Researcher: The target is the growth inhibitor PemK, from the DPANN group: MKMEKGEIRLVEIPTAGGHEQSGARPAIVLSELEAGIVIIIPFTSNAQALRFPHTIDVNPSVENGLKSRSIALVFQMRAIDKRRIKNRVGTIESKTMEKIDEMIKEMLYL

The starting minibinder is: PSEKELFIEAFKGYAKKLKEAPGIPLTELVIETFILAKSFKDHEIYDTGRMGPAQEKEHNKLADEVRIAGKAGDRKKAAETLDKIIALIT

Predicted starting complex, target first:
């Protein structure tokens, strides 16, 4: 199954030694790296996350397929095994993707 | 292959690009390498429990050195630092 930048997919987040519950949650696909490793940005439903820098408030839309208000946690972007990426939910709006790209540059002082 | 093996293979791919593919912009490679390094650390701490505090500290230092080399435009330093990361985790 081919994935494209900006797709929102359900992703299985591991719980071994972590603080979060196991289970599928939506995430934005950014890029496929070498060896089948993929960069993703997870969402949370906890609006308190907006208190932290590098978060984006995303309202549900037909295009993005989210069921409820979701916060993209750009500061939590991470690379994962592609095999953890599951069902397609939708596609993030292009203007939101542009904001994400700017945030990544800012986070890395580039 | 295991997830750890995939990460190691990905690091080696980036090290090769830094050394052998000068047409790929340094900034691009450094961004992806830094994200990969931070993610490997999270995997080894939270998913497997295999990384202890001393290794975490050294890994974080090396990951930050790759980012700094990228900011300085120092492709050779970025490649050397990435080789150290590979040695640390292999």
């Amino acid at each position: 199954m081919k994935m494209e930048k900006g797709e929102i997919r359900l992703v299985e987040i591991p719980t071994a030694g972590g603080h979060e519950q196991s289970g599928a949650r939506p995430a934005i696909v950014l890029s496929e790296l070498e060896a089948g490793i993929v960069i993703i940005i997870p969402f949370t439903s906890n609006a308190q996350a907006l208190r932290f820098p590098h978060t984006i408030d995303v309202n549900p839309s037909v295009e993005n397929g989210l069921k409820s208000r979701s916060i993209a946690l750009v500061f939590q972007m991470r690379a994962i095994d592609k095999r953890r990426i599951k069902n397609r939910v939708g596609t993030i709006e292009s203007k939101t993707m542009e904001k994400i790209d700017e945030m990544i540059k800012e986070m890395l002082y580039l | 292959p295991s997830e750890k093996e995939l990460f190691i293979e990905a690091f080696k791919g980036y090290a090769k690009k830094l050394k052998e593919a000068p047409g790929i912009p340094l900034t691009e490679l450094v961004i992806e390498t830094f994200i990969l390094a931070k993610s490997f650390k999270d995997h080894e701490i939270y998913d497997t429990g295999r990384m202890g505090p001393a290794q975490e500290k050294e890994h974080n230092k090396l990951a930050d050195e790759v980012r700094i080399a990228g900011k300085a435009g120092d492709r050779k330093k970025a490649a050397e630092t990435l080789d150290k990361i590979i040695a640390l985790i292999t």

Modeller: Every structure and binding outcome here comes from computation, not from measurement.

Researcher: Is the binder's Thr48Tyr mutant predicted to bind more strongly?

Modeller: No, it appears comparable. Neither side chain at this helix 2 position keeps a contact with PemK, so the ring probably has nothing to grip. The starting sequence remains the working design.

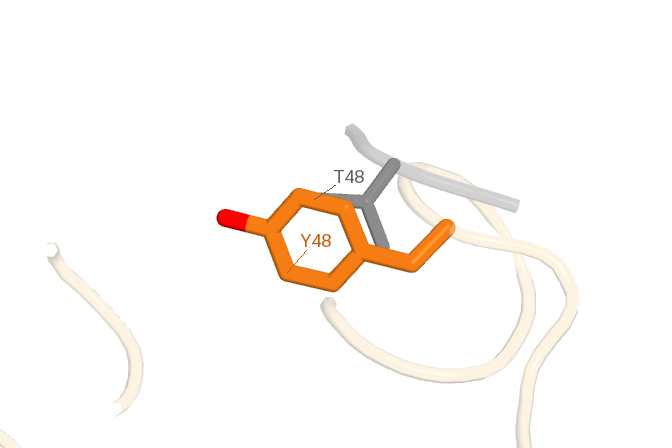
Thr48Tyr, with no target residue near enough to draw; close-ups show old side chains in gray, new ones in orange and target residues in blue. Throughout, dashed lines are the polar contacts of just the one model drawn; the discussion ignores those that don't recur across predictions.

Researcher: How does Leu36Ile affect the bound state?

Modeller: The modelled bound state is essentially unaltered. From helix 2, leucine grazes target Leu33, Ile37 and Ala79, while isoleucine settles against Leu33. The two similar hydrophobes seem to serve equally well, and Leu36 stays.

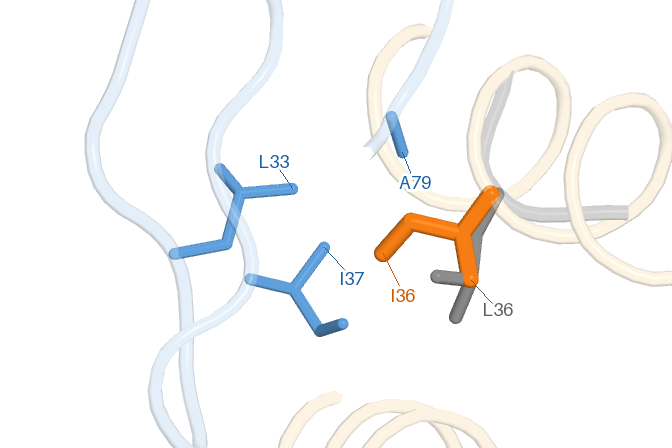
Leu36Ile beside target Leu33, Ile37 and Ala79.

Researcher: Would Leu6Gln with Leu36Trp improve, impair or maintain binding?

Modeller: It is predicted to impair binding severely. Leu6, on helix 1, rests on target Ile37, but the mutant cannot be placed reliably, so its contacts are unknown. Glutamine may weaken that hydrophobic contact, or tryptophan may crowd the interface. Neither is kept.

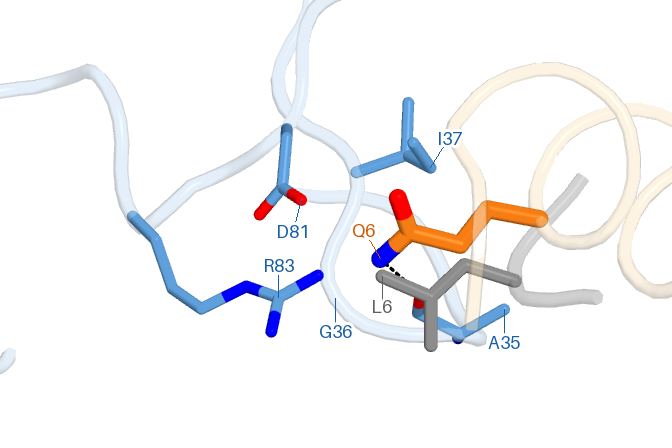
Leu6Gln with target Ala35, Gly36, Ile37, Asp81 and Arg83.

Researcher: Do Lys17Tyr and Ser39Glu disrupt association?

Modeller: Yes, predicted association is badly disrupted, and both are dropped. Lys17 on helix 1 forms a salt bridge with target Glu34, and Ser39 on helix 2 hydrogen-bonds to the backbone of target Ala79. Losing either could matter, though there is no trustworthy arrangement of the mutant to inspect.

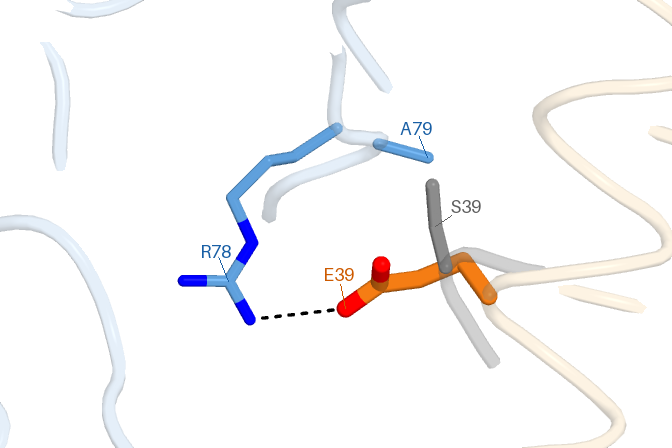
Ser39Glu near target Arg78 and Ala79.

Researcher: Is Asp42Ser expected to bind more strongly?

Modeller: No, it looks comparable, so Asp42 stays. Neither residue at this helix 2 site engages the target steadily, which may be why the charge is dispensable.

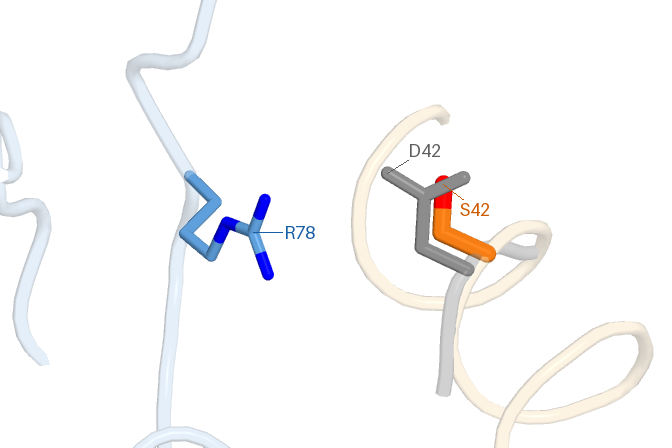
Asp42Ser with target Arg78.

Researcher: What do Glu3Gln and Gly13Tyr do to the bound state?

Modeller: Its computed stability is about the same, and neither helix 1 replacement is kept. Glu3 forms a salt bridge with target Arg84 but lies near the like charge of Asp81. Glutamine exchanges both for a hydrogen bond to Asp81, perhaps an even trade. Tyr13 leans on target Glu34, which glycine hardly reaches, without evident benefit.

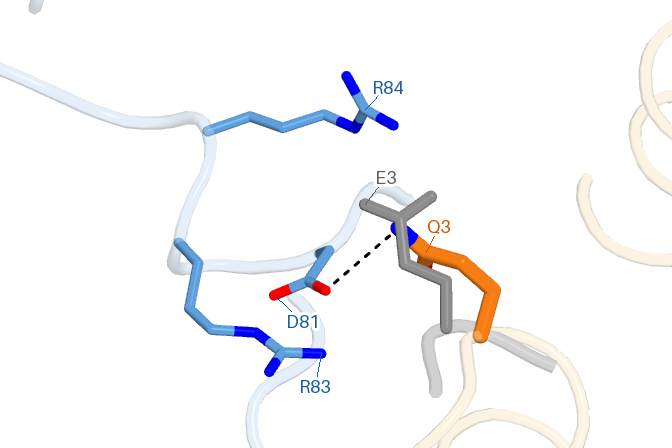
Glu3Gln beside target Asp81, Arg83 and Arg84.

Researcher: What is your estimate for Pro1Arg?

Modeller: It likely maintains binding, by prediction. Pro1, in the opening loop, hydrogen-bonds through its backbone to target Arg83, whereas arginine only brushes that residue. The bond seems to matter little, and Pro1 stays.

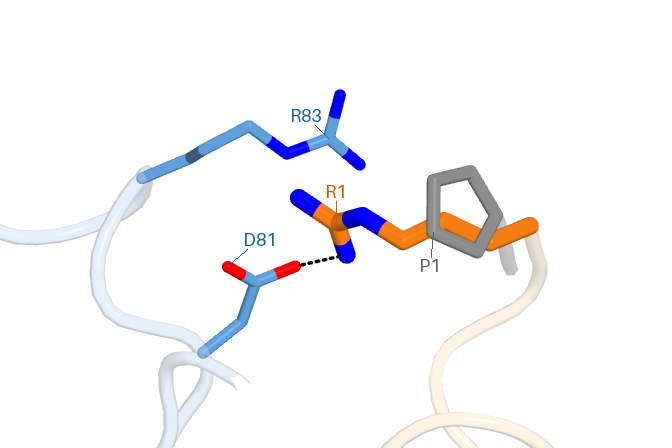
Pro1Arg near target Asp81 and Arg83.

Researcher: Does Ser39Glu alone disrupt association?

Modeller: Yes, modelled association weakens, so serine stays. Glutamate gains a salt bridge with target Arg78 but gives up the hydrogen bond to Ala79, and binder Pro1 and Glu3 lose contacts too. A complementary charge apparently cannot replace a small hydroxyl bonded to the target's backbone.

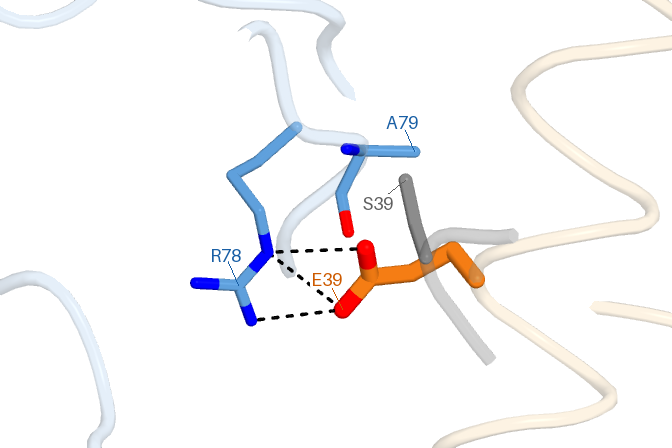
Ser39Glu with target Arg78 and Ala79.

Researcher: Is the mutant with Glu3Met and Asp47Glu predicted to bind more strongly?

Modeller: No, it appears comparable and is set aside. Methionine loses the salt bridge to target Arg84 but lies against Ile37, Ile80 and Asp81. On helix 2, Glu47 loses aspartate's salt bridge to target Arg78 and most of its contact with Pro14. Gains and losses may cancel.

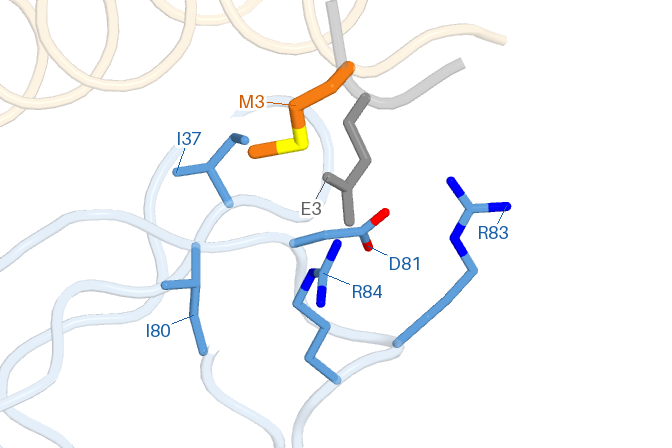
Glu3Met among target Ile37, Ile80, Asp81, Arg83 and Arg84.

Researcher: How would you characterise the bound state with Glu3Tyr and Glu9Ser?

Modeller: It is much the same in the prediction, so neither is adopted. Tyrosine still touches target Asp81 and swaps the Arg84 salt bridge for a hydrogen bond to Ala79's backbone. The shorter Ser9, on helix 1, nearly loses touch with target Ala35.

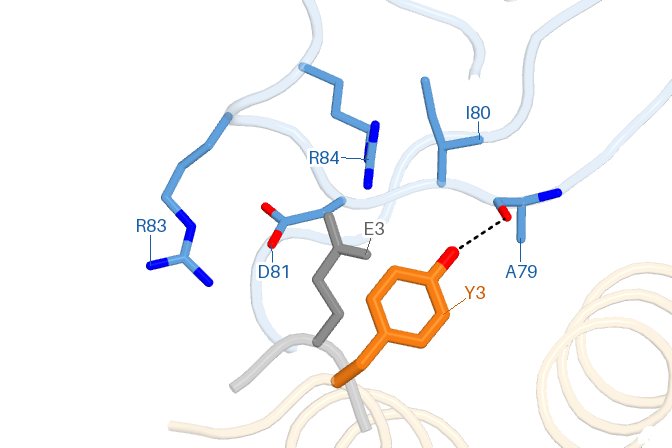
Glu3Tyr with target Ala79, Asp81 and Arg84.

Researcher: Would Thr27Ile with Ser39Val improve, impair or maintain binding?

Modeller: The pair is expected to impair it and is dropped. On helix 2, position 27 loses its faint contact with target Leu110. Valine meets target Ile39, Arg78 and Ala79 but has no hydroxyl for the backbone bond, and the binder shifts. That echoes Ser39Glu, although Thr27Ile may share the blame.

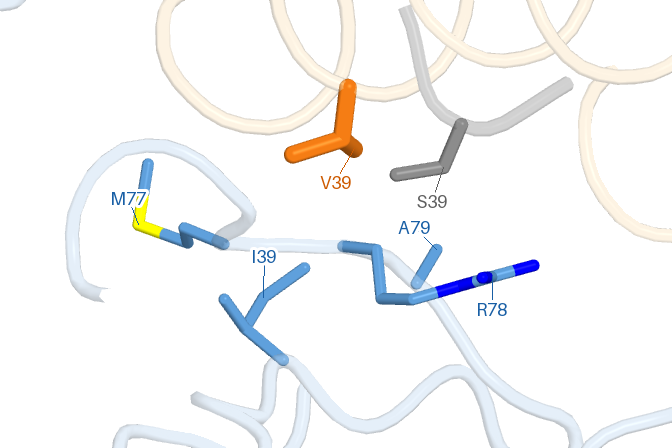
Ser39Val among target Ile39, Met77, Arg78 and Ala79.

Researcher: Do Leu6Lys and Ile35Val disrupt association?

Modeller: No, predicted association is promoted, and this becomes the working design. Lysine keeps leucine's contact with target Ile37 and adds a salt bridge to Asp81 and a hydrogen bond to Gly36's backbone, despite the positive Arg83 nearby. Val35, on helix 2, covers target Ile39, Met77 and Arg78 as isoleucine does, and binder Arg67 gains a hydrogen bond to the backbone of target Leu108. Lysine's long hydrocarbon stem and charged tip plausibly suit this mixed patch, but neither replacement appears alone.

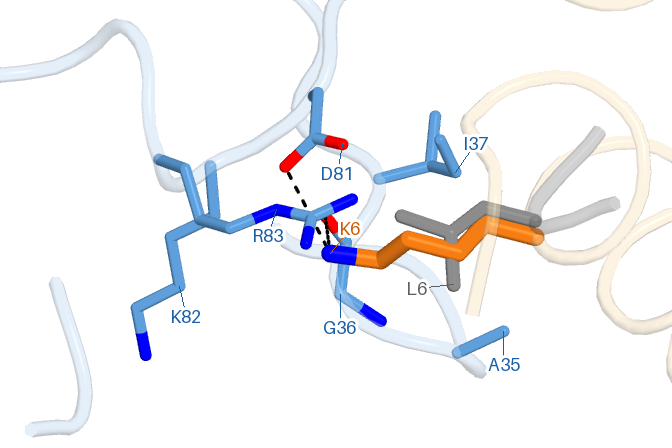
Leu6Lys beside target Gly36, Ile37, Asp81 and Arg83.

Researcher: Is adding Glu9Gln and Leu36Ala predicted to strengthen binding?

Modeller: No, it appears comparable, and neither is retained. Before and after, position 9 only skims target Ala35, and position 36 skims Leu33 and Ala79. Such light contact may explain the tolerance.

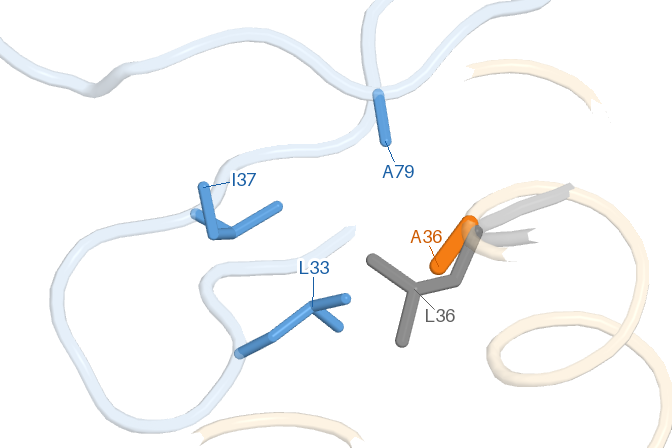
Leu36Ala near target Leu33, Ile37 and Ala79.

Researcher: What impact does Pro1Gln have on the bound state?

Modeller: Its modelled stability hardly changes, so Pro1 remains. The hydrogen bond to target Arg83 survives, presumably because it uses the binder's backbone. Binder Lys6 loses its bond to target Gly36 at no apparent cost.

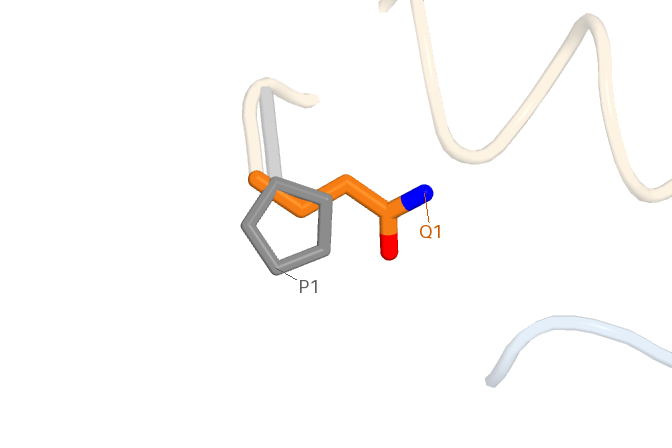
Pro1Gln, with no target residue close enough to show.

Researcher: What is your estimate for Glu3Leu?

Modeller: It is predicted to improve binding greatly, and it joins the working design. Leucine keeps touching target Asp81 without the charge repulsion, while giving up the Arg84 salt bridge. Elsewhere, binder Thr27 and Leu36 settle against target Leu110 and Leu33 respectively, while binder Pro1 and Lys6 lose hydrogen bonds.

Removing the charge cannot be the whole story, since the glutamine, methionine and tyrosine mutants bring no gain. Those carry second replacements and lack Lys6 and Val35, so leucine's shape or its surroundings may matter. The contacts do not settle which.

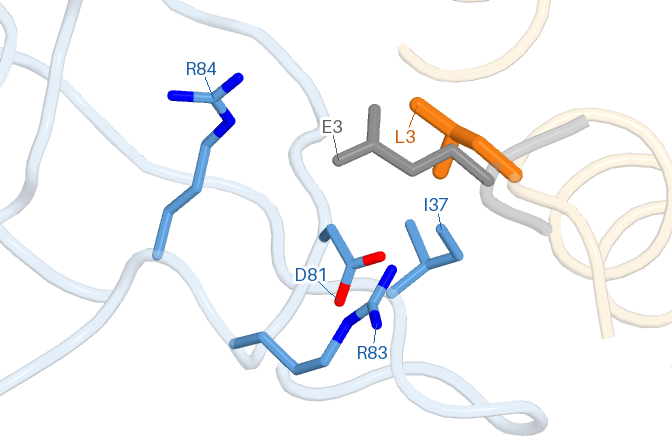
Glu3Leu with target Ile37, Asp81, Arg83 and Arg84.

Researcher: Do Lys4Thr and Tyr14Leu disrupt association?

Modeller: No, computed association is promoted, and both helix 1 replacements are kept. Position 4 has no lasting target contact either way, and leucine, like tyrosine, rests on target Leu33. Binder Glu32 gains contact with that same Leu33, and binder Val30 takes over from Thr27 against target Leu110. The helices may seat more snugly, but neither replacement can be credited separately.

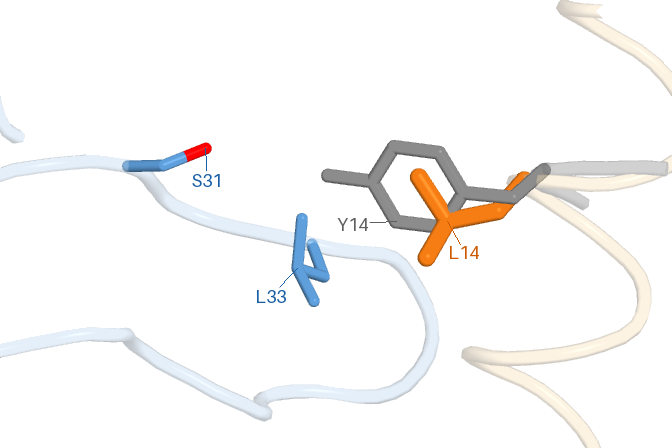
Tyr14Leu beside target Ser31 and Leu33.

Researcher: Which design is best overall?

Modeller: The one carrying Glu3Leu, Lys4Thr, Leu6Lys, Tyr14Leu and Ile35Val. Its interface is confidently modelled, and its predicted binding is far better than the starting design's. Its sequence is: PSLTEKFIEAFKGLAKKLKEAPGIPLTELVIETFVLAKSFKDHEIYDTGRMGPAQEKEHNKLADEVRIAGKAGDRKKAAETLDKIIALIT

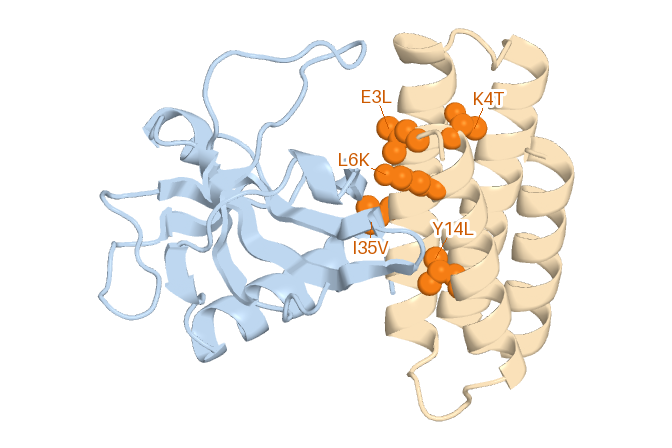
The final complex, with the target pale blue, the binder pale orange and side chains that differ from the start as orange spheres.

Researcher: What does this target want from a binder?

Modeller: The predictions favor a hydrophobic face with a few well-placed polar groups. Binder Ala10, Leu14 and Leu36 gather around target Leu33; binder Val35 covers target Ile39 and Met77; and binder Val30, Ile31 and Phe34 meet the target's Leu108 and Leu110 patch, with Arg67 of binder helix 3 bonding to the backbone there.

Near target Asp81, they favor leucine over glutamate at binder position 3, alongside a lysine at 6 that supplies the opposite charge. At binder position 39, they favor a small serine bonded to the backbone of target Ala79.

They argue against glutamate or valine at 39, and against combining glutamine at 6 with tryptophan at 36. The replacements at binder positions 1, 42 and 48 offer little, and a new salt bridge is no guarantee of better predicted binding when it costs a hydrogen bond to the target's backbone.